# Mutational analysis of an antibody Fv against a Timema galactose-binding domain

The target is a beta-galactosidase galactose-binding domain-containing protein from Timema.

Target sequence: MYRVTVDVSSPHDTFLDMSSWGKGNVFVNGFNVGRYFPAAGPAKTLYIPAPLLNAGTNEILVFELFTPASQLVFRETPILG

Starting Fv, numbered sequentially along each chain: VH: QVQLVQSGAEVKKPGSSVKVSCKASGGNFRSYEISWVRQAPGQGLEWMGSIFVYSGTTNYAQKFQGRVTITADESTSTAYMELSSLRSEDTAVYYCARLLLSNDNHWGQGTLVTVSS VL: DIQMTQSPSSVSASVGDRVTITCRASQGISMVLNWYQQKPGKAPKLLIYAADTLNSGVPSRFSGSGSGTDFTLTISSLQPEDFATYYCQQLDDLYTFGQGTKVEIK

This is the structural model for those sequences.
């Protein structure tokens, strides 16, 4: 389990870039935002709706089965392919 | 502090429907996922389904697919669970809850629904 | 749906005893598991989230462990107020509860 704390000043719809991660599941502030497996499909990001984010501190839990990345990266758009 | 307050107990006949309400306060209702969990007398907890308020997206346990409808009304900060074609084995306490993988976990007080002829 | 199997179904123990409750998932769920305590006539109360993280205000005699399919809730020194039914819940794919374990004080 990987725990990441992130400060967000103004929550907006965002995408969590999982392209460097293996396979697993992500929780944002305890919400299940979905499973990721970038090697298996075109989708490389997980959508995080603005309502699931706090202004201020946010907790992200990543349950990685294979190969973790060194960073979590947020994007304004999805990454496909 | 988030609070979930449910409607009162109901007595229903077999074949009818029941709609239980769950009013939220103390937080941002649009950010909630509201689950419904029931518990028959002397039995364990049974998850029925949930709704993400901001999108209206619902998920249902396979056992209840086709009989349960979960809705939310942002203007009143209220979620609803409607169970149709009631049977005596649907007699239970029905809870609404926020079930998160975090400290932020809240339960309503429960609503007893009794189904009898 | 993911099945959650608890054991034992009930346990009778004395104040001060160590009590261990187990929960098994029908497939791997990482550490995506909560533990709840429910007293008669009350809604469940969260004890532990993410398998091993103690909820605020919960006494330190409660602890959780496990990953994958096998999980354990431990009460290190049972107190009279711990008479309750305990449930595990997976949150990996939908939300499924174990059938419960009733703890009775002798």
């Amino acid at each position: 389990m990987y725990r990441v704390t992130v400060d967000v000043s103004s929550p907006h719809d965002t995408f969590l870039d999982m392209s460097s991660w293996g396979k697993g599941n992500v929780f944002v502030n305890g919400f299940n935002v979905g499973r990721y497996f970038p090697a298996a499909g075109p989708a490389k990001t997980l959508y995080i709706p603005a309502p699931l984010l706090n202004a201020g501190t946010n907790e992200i839990l990543v349950f990685e089965l294979f190969t973790p990345a060194s960073q979590l990266v947020f994007r304004e758009t999805p990454i496909l392919g | 502090q988030v609070q979930l307050v449910q409607s009162g107990a109901e007595v229903k006949k077999p074949g009818s429907s029941v709609k239980v309400s769950c009013k939220a306060s103390g937080g941002n209702f649009r950010s909630y996922e509201i689950s419904w969990v029931r518990q028959a007398p002397g039995q364990g907890l049974e998850w029925m389904g949930s709704i993400f308020v901001y999108s209206g997206t619902t998920n249902y346990a396979q056992k209840f697919q086709g009989r349960v409808t979960i809705t939310a009304d942002e203007s009143t900060s209220t979620a609803y669970m409607e169970l149709s074609s009631l049977r005596s084995e649907d007699t239970a306490v029905y809870y609404c809850a926020r079930l998160l993988l975090s400290n932020d976990n809240h339960w309503g007080q429960g609503t007893l629904v009794t189904v009898s002829s | 749906d993911i099945q959650m199997t608890q054991s034992p179904s009930s346990v009778s123990a004395s104040v001060g005893d160590r009590v261990t409750i187990t929960c098994r998932a029908s497939q791997g769920i990482s550490m995506v598991l909560n533990w709840y305590q429910q007293k008669p006539g009350k809604a469940p109360k969260l004890l532990i989230y993410a398998a091993d993280t103690l909820n605020s205000g919960v006494p330190s005699r409660f602890s959780g462990s496990g990953s994958g399919t096998d999980f354990t809730l431990t009460i290190s020194s049972l107190q009279p107020e711990d008479f309750a039914t305990y449930y595990c819940q997976q949150l990996d794919d939908l939300y499924t509860f174990g059938q419960g374990t009733k703890v009775e004080i002798k």

None of these binders has been made or assayed, so every structure and binding effect is a computed prediction.

## 1. VH S31→T

With VH S31→T in CDR-H1, the modelled interface deteriorates. The serine rests against P51, in a helix of the target, whereas the threonine variant cannot be placed reliably. Threonine keeps the hydroxyl but adds a methyl branch, which may be too bulky so close to the proline ring. The starting Fv remains the template, the best design so far and the one to which mutations are applied.

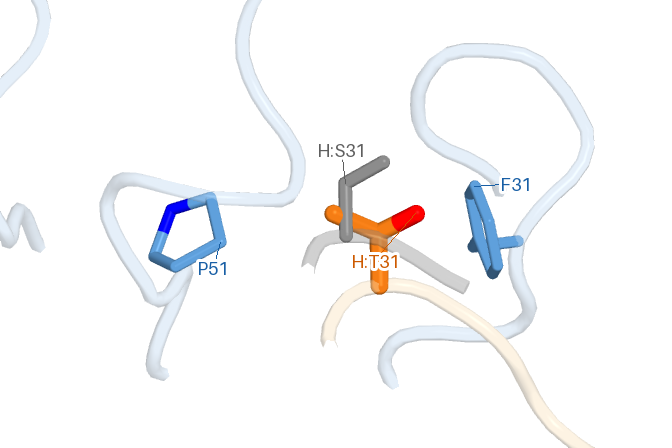
VH S31→T near target F31 and P51, with the old side chain in gray, the new one in orange and target residues in blue. Throughout, dashed lines are the polar contacts of just the one model drawn; the text goes by what most predictions agree on, which may be fewer bonds.

## 2. VL M31→E

VL M31→E in CDR-L1 leaves predicted affinity essentially unchanged. Both residues lie against target F63, probably because the methylene groups of glutamate can cover an aromatic ring much as those of methionine do. The mutation is not retained.

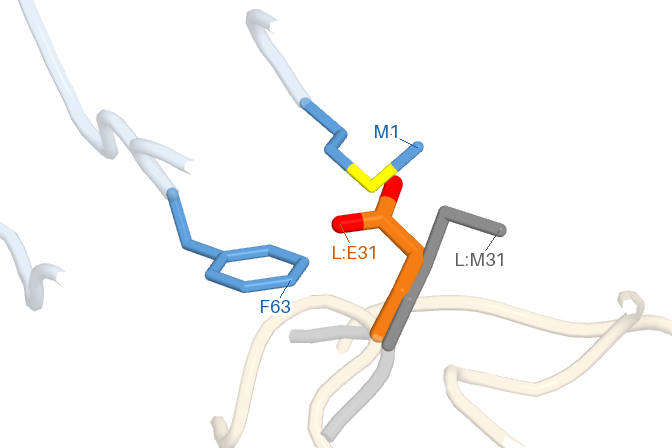
VL M31→E beside target M1 and F63.

## 3. VH Y32→D/VH F52→Y/VL T53→S

The combination VH Y32→D/VH F52→Y/VL T53→S makes little difference to the modelled interface. In CDR-H2, VH F52 only grazes target F31, while the tyrosine forms a hydrogen bond to the backbone of target N32. VH S31 also gains one to the backbone of target P51. VH position 32 stays marginal to target F31, and VL position 53 makes no lasting contact with either side chain.

The new bonds may merely repay the cost of removing polar groups from water, or the mutations may offset one another. The template stands.

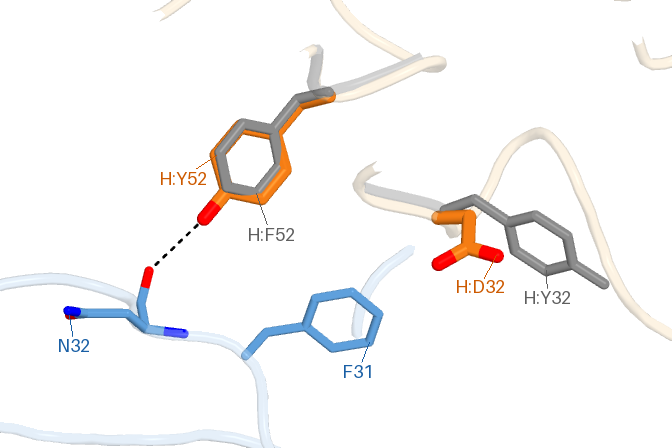
VH F52→Y and VH Y32→D with target F31 and N32.

## 4. VH S31→G

Predicted affinity holds steady after VH S31→G. The serine's contact with target P51 gives way to light touches on target F31, P51 and L52, and VH Y54 loses its contact with target L52. The serine side chain thus appears dispensable, but removing it brings no advantage here, and the template keeps it.

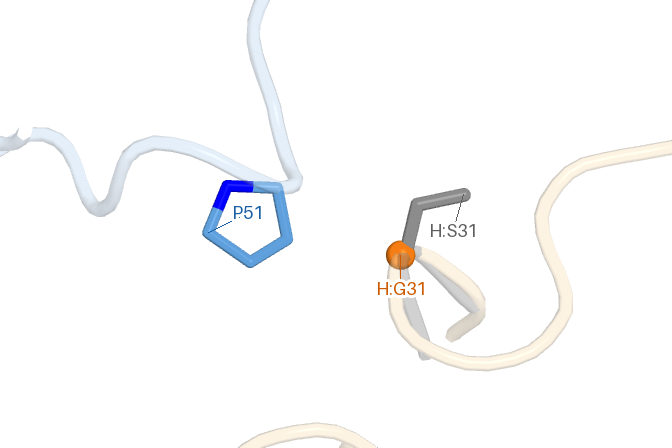
VH S31→G next to target P51.

## 5. VH L101→N

VH L101→N in CDR-H3 lowers predicted affinity sharply. The leucine sits against target F27, G30 and F63, and its backbone forms a hydrogen bond with that of target G30. With asparagine, no dependable binding arrangement emerges. The two side chains are similar in size, so the likely problem is a polar amide on an aromatic surface that suits a hydrocarbon. Leucine stays.

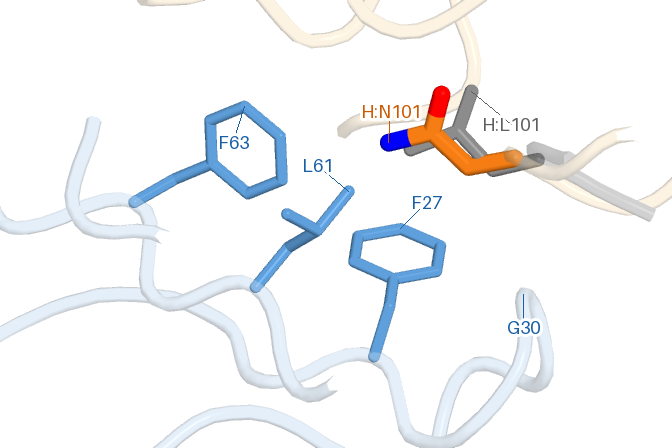
VH L101→N among target F27, G30, L61 and F63.

## 6. VH Y54→K

After VH Y54→K in CDR-H2, the modelled interface is about as good as before. The tyrosine covers the nonpolar target residues P49, P51 and L52, while the lysine settles on no partner. VH E33 also leaves target F31, and VL D92 loses its hydrogen bonds to target N25 and N32, although VL T53 gains one to target R3. These contacts do not explain why so many losses cost so little. The template is unchanged.

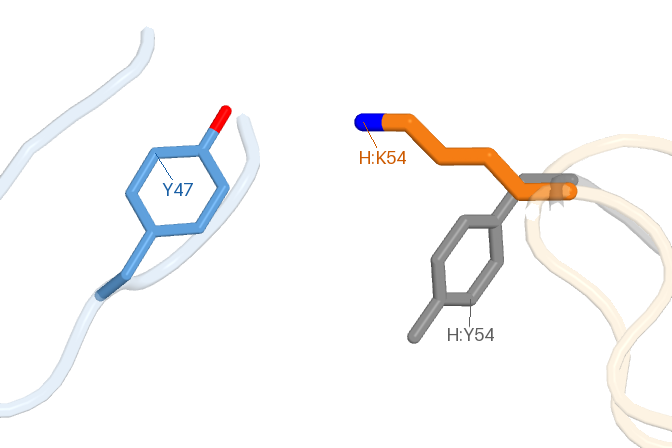
VH Y54→K near target Y47, with the old binder superposed on the new pose.

## 7. VH Y32→I

VH Y32→I in CDR-H1 is neutral for predicted affinity. The tyrosine only skims target F31, and the isoleucine has no persistent contact. Elsewhere, VL T53 gains a hydrogen bond to target R3, while the contacts of VH E33 with target F31 and VH Y54 with target L52 disappear, as does the backbone bond from VL D92 to target N32. As in step 3, the tyrosine seems peripheral, and its replacement is not adopted.

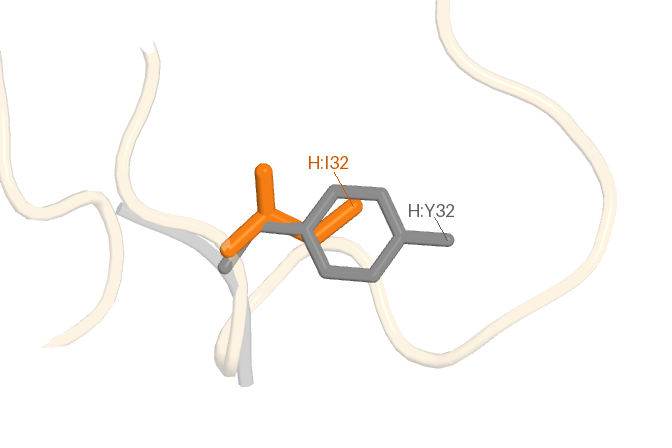
VH Y32→I, with no target residue near enough to be drawn.

## 8. VH N103→S/VL M31→E/VL V32→I

The modelled interface improves with VH N103→S/VL M31→E/VL V32→I. In CDR-L1, the isoleucine keeps the valine's contacts with target F27 and F63 and also reaches target N25. The glutamate at VL position 31 takes over the contact with target F63, and neither residue at VH position 103 engages the target steadily.

Fuller coverage of these strand residues by the larger isoleucine is a plausible cause, especially as the glutamate alone was neutral in step 2. No variant isolates it, however, and the serine could act through the shape of CDR-H3. All three mutations enter the template.

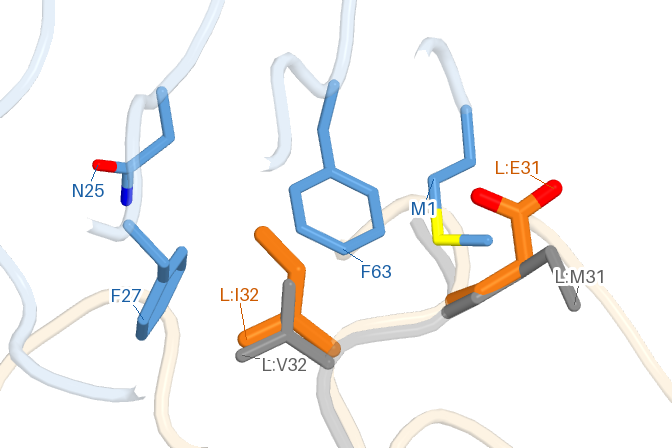
VL V32→I and VL M31→E with target M1, N25, F27 and F63.

## 9. VH S102→W

VH S102→W in CDR-H3 produces no appreciable change in predicted affinity. The serine brushes target N29 and G30, whereas the tryptophan spreads over target F27, N29, G30, E59 and L61 and forms a hydrogen bond to E59. The cost of accommodating the large ring and shielding a carboxylate from water may cancel the benefit of the wider footprint. The serine is kept.

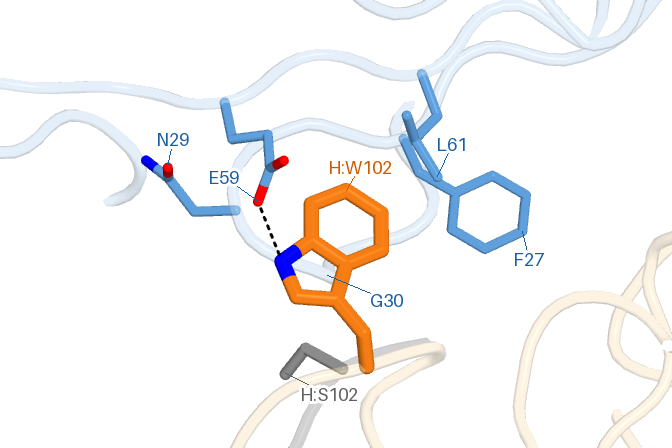
VH S102→W against target F27, N29, G30, E59 and L61.

## 10. VL L91→T

The modelled interface deteriorates severely with VL L91→T in CDR-L3. The leucine's backbone forms a hydrogen bond to target N32, while the threonine variant has no well-defined position on the target. Threonine has the same backbone groups, so that bond is an incomplete explanation. The leucine side chain may instead support the surrounding loops, and it remains in the template.

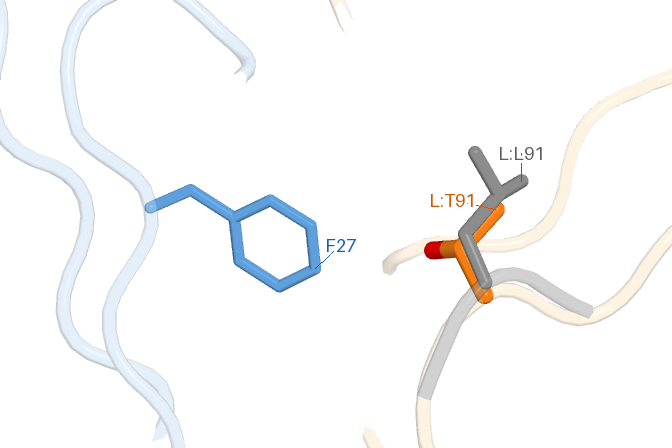
VL L91→T near target F27, with the variant superposed on the earlier design's pose.

## 11. VH Y32→F/VH S102→T/VL S30→G

Predicted affinity is much lower for VH Y32→F/VH S102→T/VL S30→G. In the template, VH Y32 lies at the edge of target F31, VH S102 at the edge of target N29 and G30, and VL S30 against target F63. The variant's binding geometry is too uncertain to assign contacts.

Both VH positions have tolerated larger changes, which casts some suspicion on the glycine, since it removes a contacting side chain and could loosen CDR-L1. A branched threonine could equally disturb CDR-H3. The effects cannot be separated, and all three mutations are dropped.

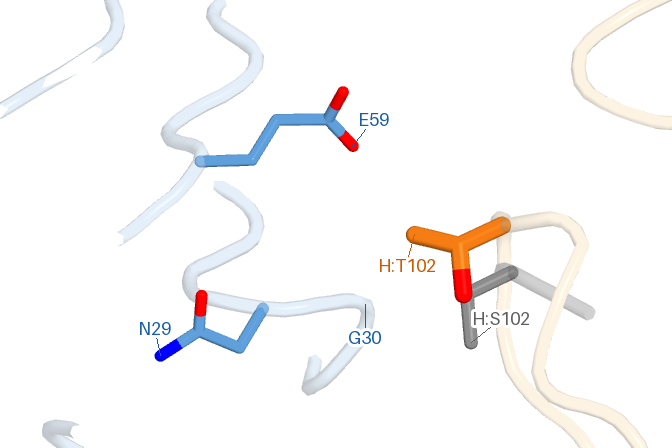
VH S102→T beside target N29, G30 and E59.

## 12. VH Y54→L

VH Y54→L raises predicted affinity. Like the tyrosine in this template, the leucine contacts target P49 and P51. Nearby VH F52 now presses against target F31, and VL T53 gains a hydrogen bond to target R3, while backbone bonds from VL L91 to target N32 and from VL D92 to target N25 are lost.

A compact aliphatic group may fit the prolines while letting the Fv seat itself better. Since lysine was tolerated in step 6, hydrophobic contact here looks helpful without being essential. The leucine is carried forward.

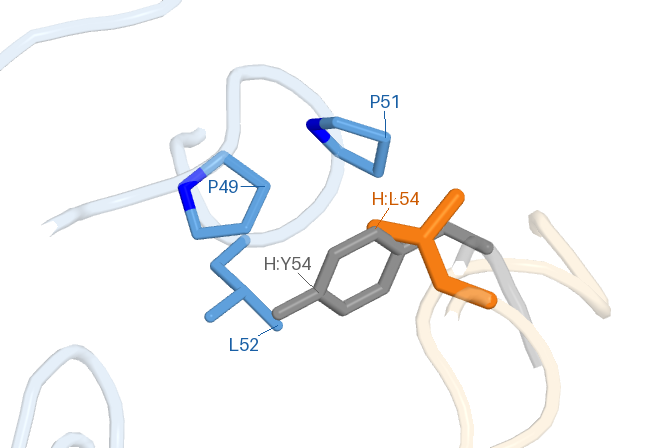
VH Y54→L facing target P49, P51 and L52.

## 13. VH L100→V

Under VH L100→V in CDR-H3, the modelled interface deteriorates. Leucine contacts both target G30 and F31, but valine keeps only G30. The shorter side chain apparently cannot reach the aromatic ring, so hydrophobicity alone is insufficient. The template retains leucine.

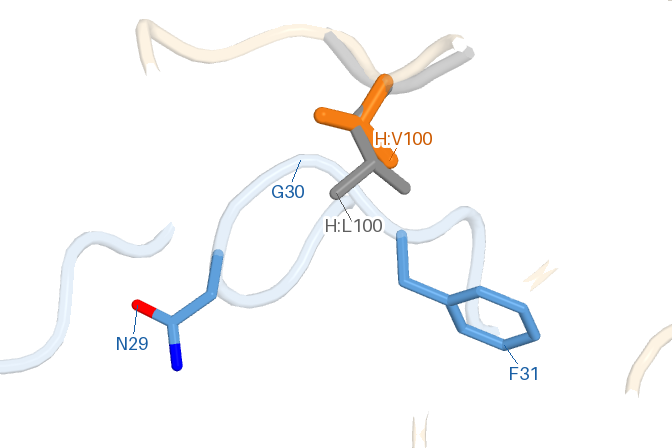
VH L100→V with target N29, G30 and F31.

## 14. VH S31→G

On the current template, VH S31→G gives a higher predicted affinity. The glycine makes only faint contact with target P51 and L52, but neighbouring VH R30 now lies against P51, in place of the serine. Removing the side chain may let CDR-H1 settle closer to the target helix.

The same mutation was neutral in step 4, so its value seems to depend on the intervening changes, perhaps the nearby VH L54. The glycine joins the template.

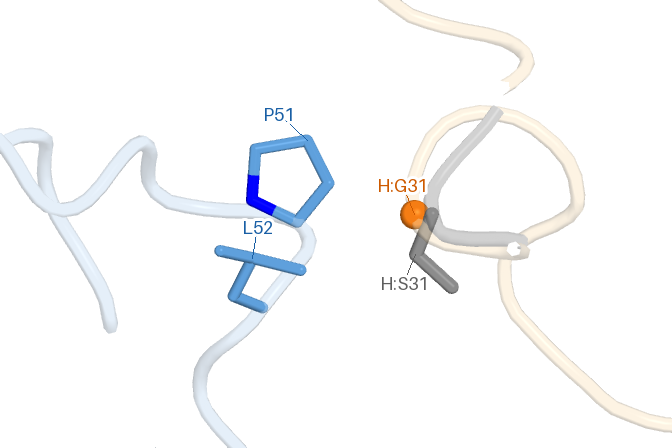
VH S31→G alongside target P51 and L52.

## 15. VL E31→F

Predicted affinity is lower with VL E31→F. The phenylalanine contacts target F63 as the glutamate does, but VL S30 loses its own contact with that ring, and a new contact between VH N28 and target P51 does not compensate. Methionine and glutamate are both flexible and unbranched, so a rigid ring may crowd a site that suits a pliable chain. Glutamate is retained.

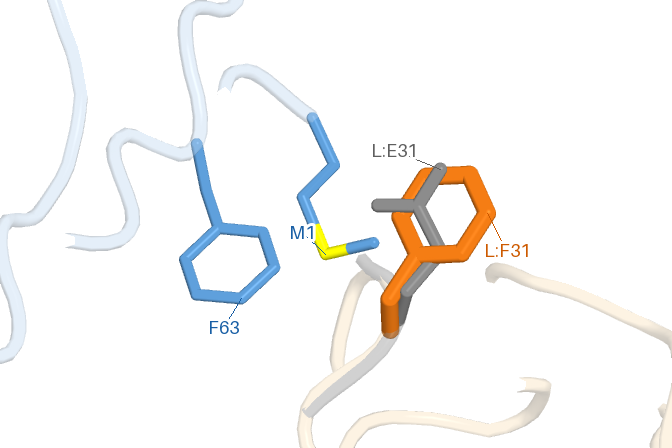
VL E31→F next to target M1 and F63.

## 16. VL Y95→F

VL Y95→F in CDR-L3 improves the modelled interface. Neither residue has a sustained contact with the target, but VL D92 gains a hydrogen bond to target N25. The effect is presumably indirect, with loss of the hydroxyl allowing the loop to present its aspartate more favorably. This variant becomes the template.

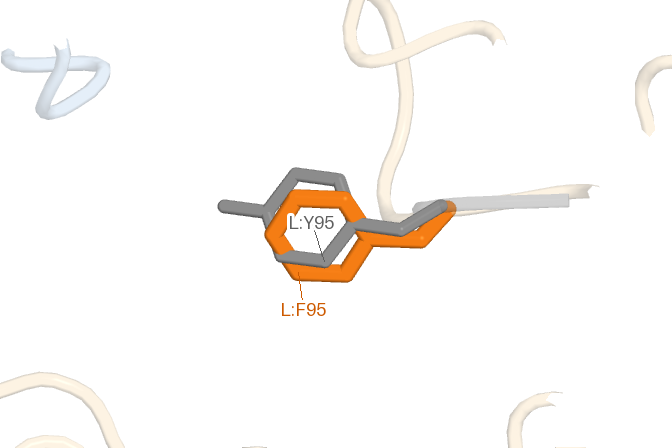
VL Y95→F, with no target residue within drawing range.

## 17. VL T53→I

The modelled interface neither gains nor loses noticeably from VL T53→I in CDR-L2. The threonine's hydrogen bond to target R3 is replaced by glancing contact with target M1 and R3. The bond probably contributes little, as is common where water competes for the same groups. The threonine stays.

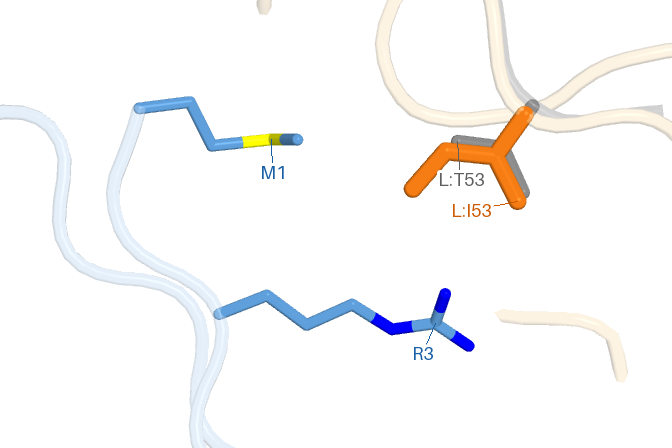
VL T53→I near target M1 and R3.

## 18. VH G31→L

With VH G31→L, predicted affinity falls steeply. The leucine makes firmer contact with target P51 than glycine does, but VH R30 loses target P51, VH E33 loses target F31 and VH F52 loses target L52. The side chain seems to act as a wedge that holds its neighbours off the surface, consistent with the setback from threonine in step 1. Glycine is kept.

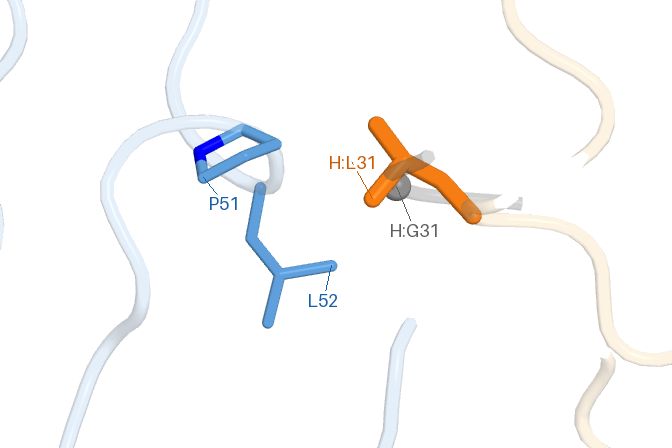
VH G31→L against target P51 and L52.

## The final design and what the target favors

The best design is the template from step 16, which carries VH S31→G/VH Y54→L/VH N103→S/VL M31→E/VL V32→I/VL Y95→F. Its interface is modelled with confidence, and its predicted affinity is far higher than that of the starting Fv.

Final Fv: VH: QVQLVQSGAEVKKPGSSVKVSCKASGGNFRGYEISWVRQAPGQGLEWMGSIFVLSGTTNYAQKFQGRVTITADESTSTAYMELSSLRSEDTAVYYCARLLLSSDNHWGQGTLVTVSS VL: DIQMTQSPSSVSASVGDRVTITCRASQGISEILNWYQQKPGKAPKLLIYAADTLNSGVPSRFSGSGSGTDFTLTISSLQPEDFATYYCQQLDDLFTFGQGTKVEIK

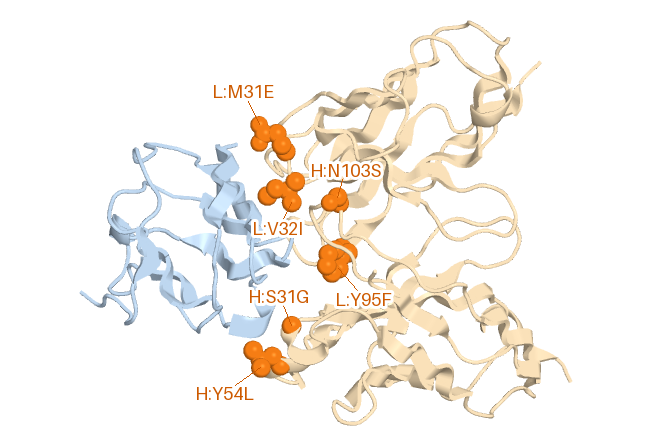
The final complex, with the target in pale blue, the binder in pale orange and side chains that differ from the start as orange spheres.

The predictions favor a hydrophobic core built on two CDR-H3 leucines. VH L101 covers target F27, G30, L61 and F63 and forms a backbone hydrogen bond with G30, while VH L100 spans target G30 and F31. VH E33 and F52 also contact target F31. On the VL side, S30, E31 and I32 gather around target F63, with a flexible chain preferred at position 31 and the aliphatic I32 extending to target F27.

Around target P49, P51 and L52, the models favor leucine at VH position 54 and glycine at VH position 31, with VH R30 and F52 supplying further contact. Polar partners complete the interface: VL D92 forms a salt bridge with target R35 and a hydrogen bond to target N25, and framework residue VL Y49 bonds to target R3 and E59. Neither of these binder residues was mutated, so their importance is inferred from contacts alone. In CDR-L3, leucine at VL position 91 and phenylalanine at VL position 95 are preferred, probably for indirect reasons.

The predictions argue against a polar amide at VH position 101, a shorter chain at VH position 100, anything larger than serine at VH position 31, an aromatic ring at VL position 31 and threonine at VL position 91. Added contacts help only when the side chain making them also suits its neighbours.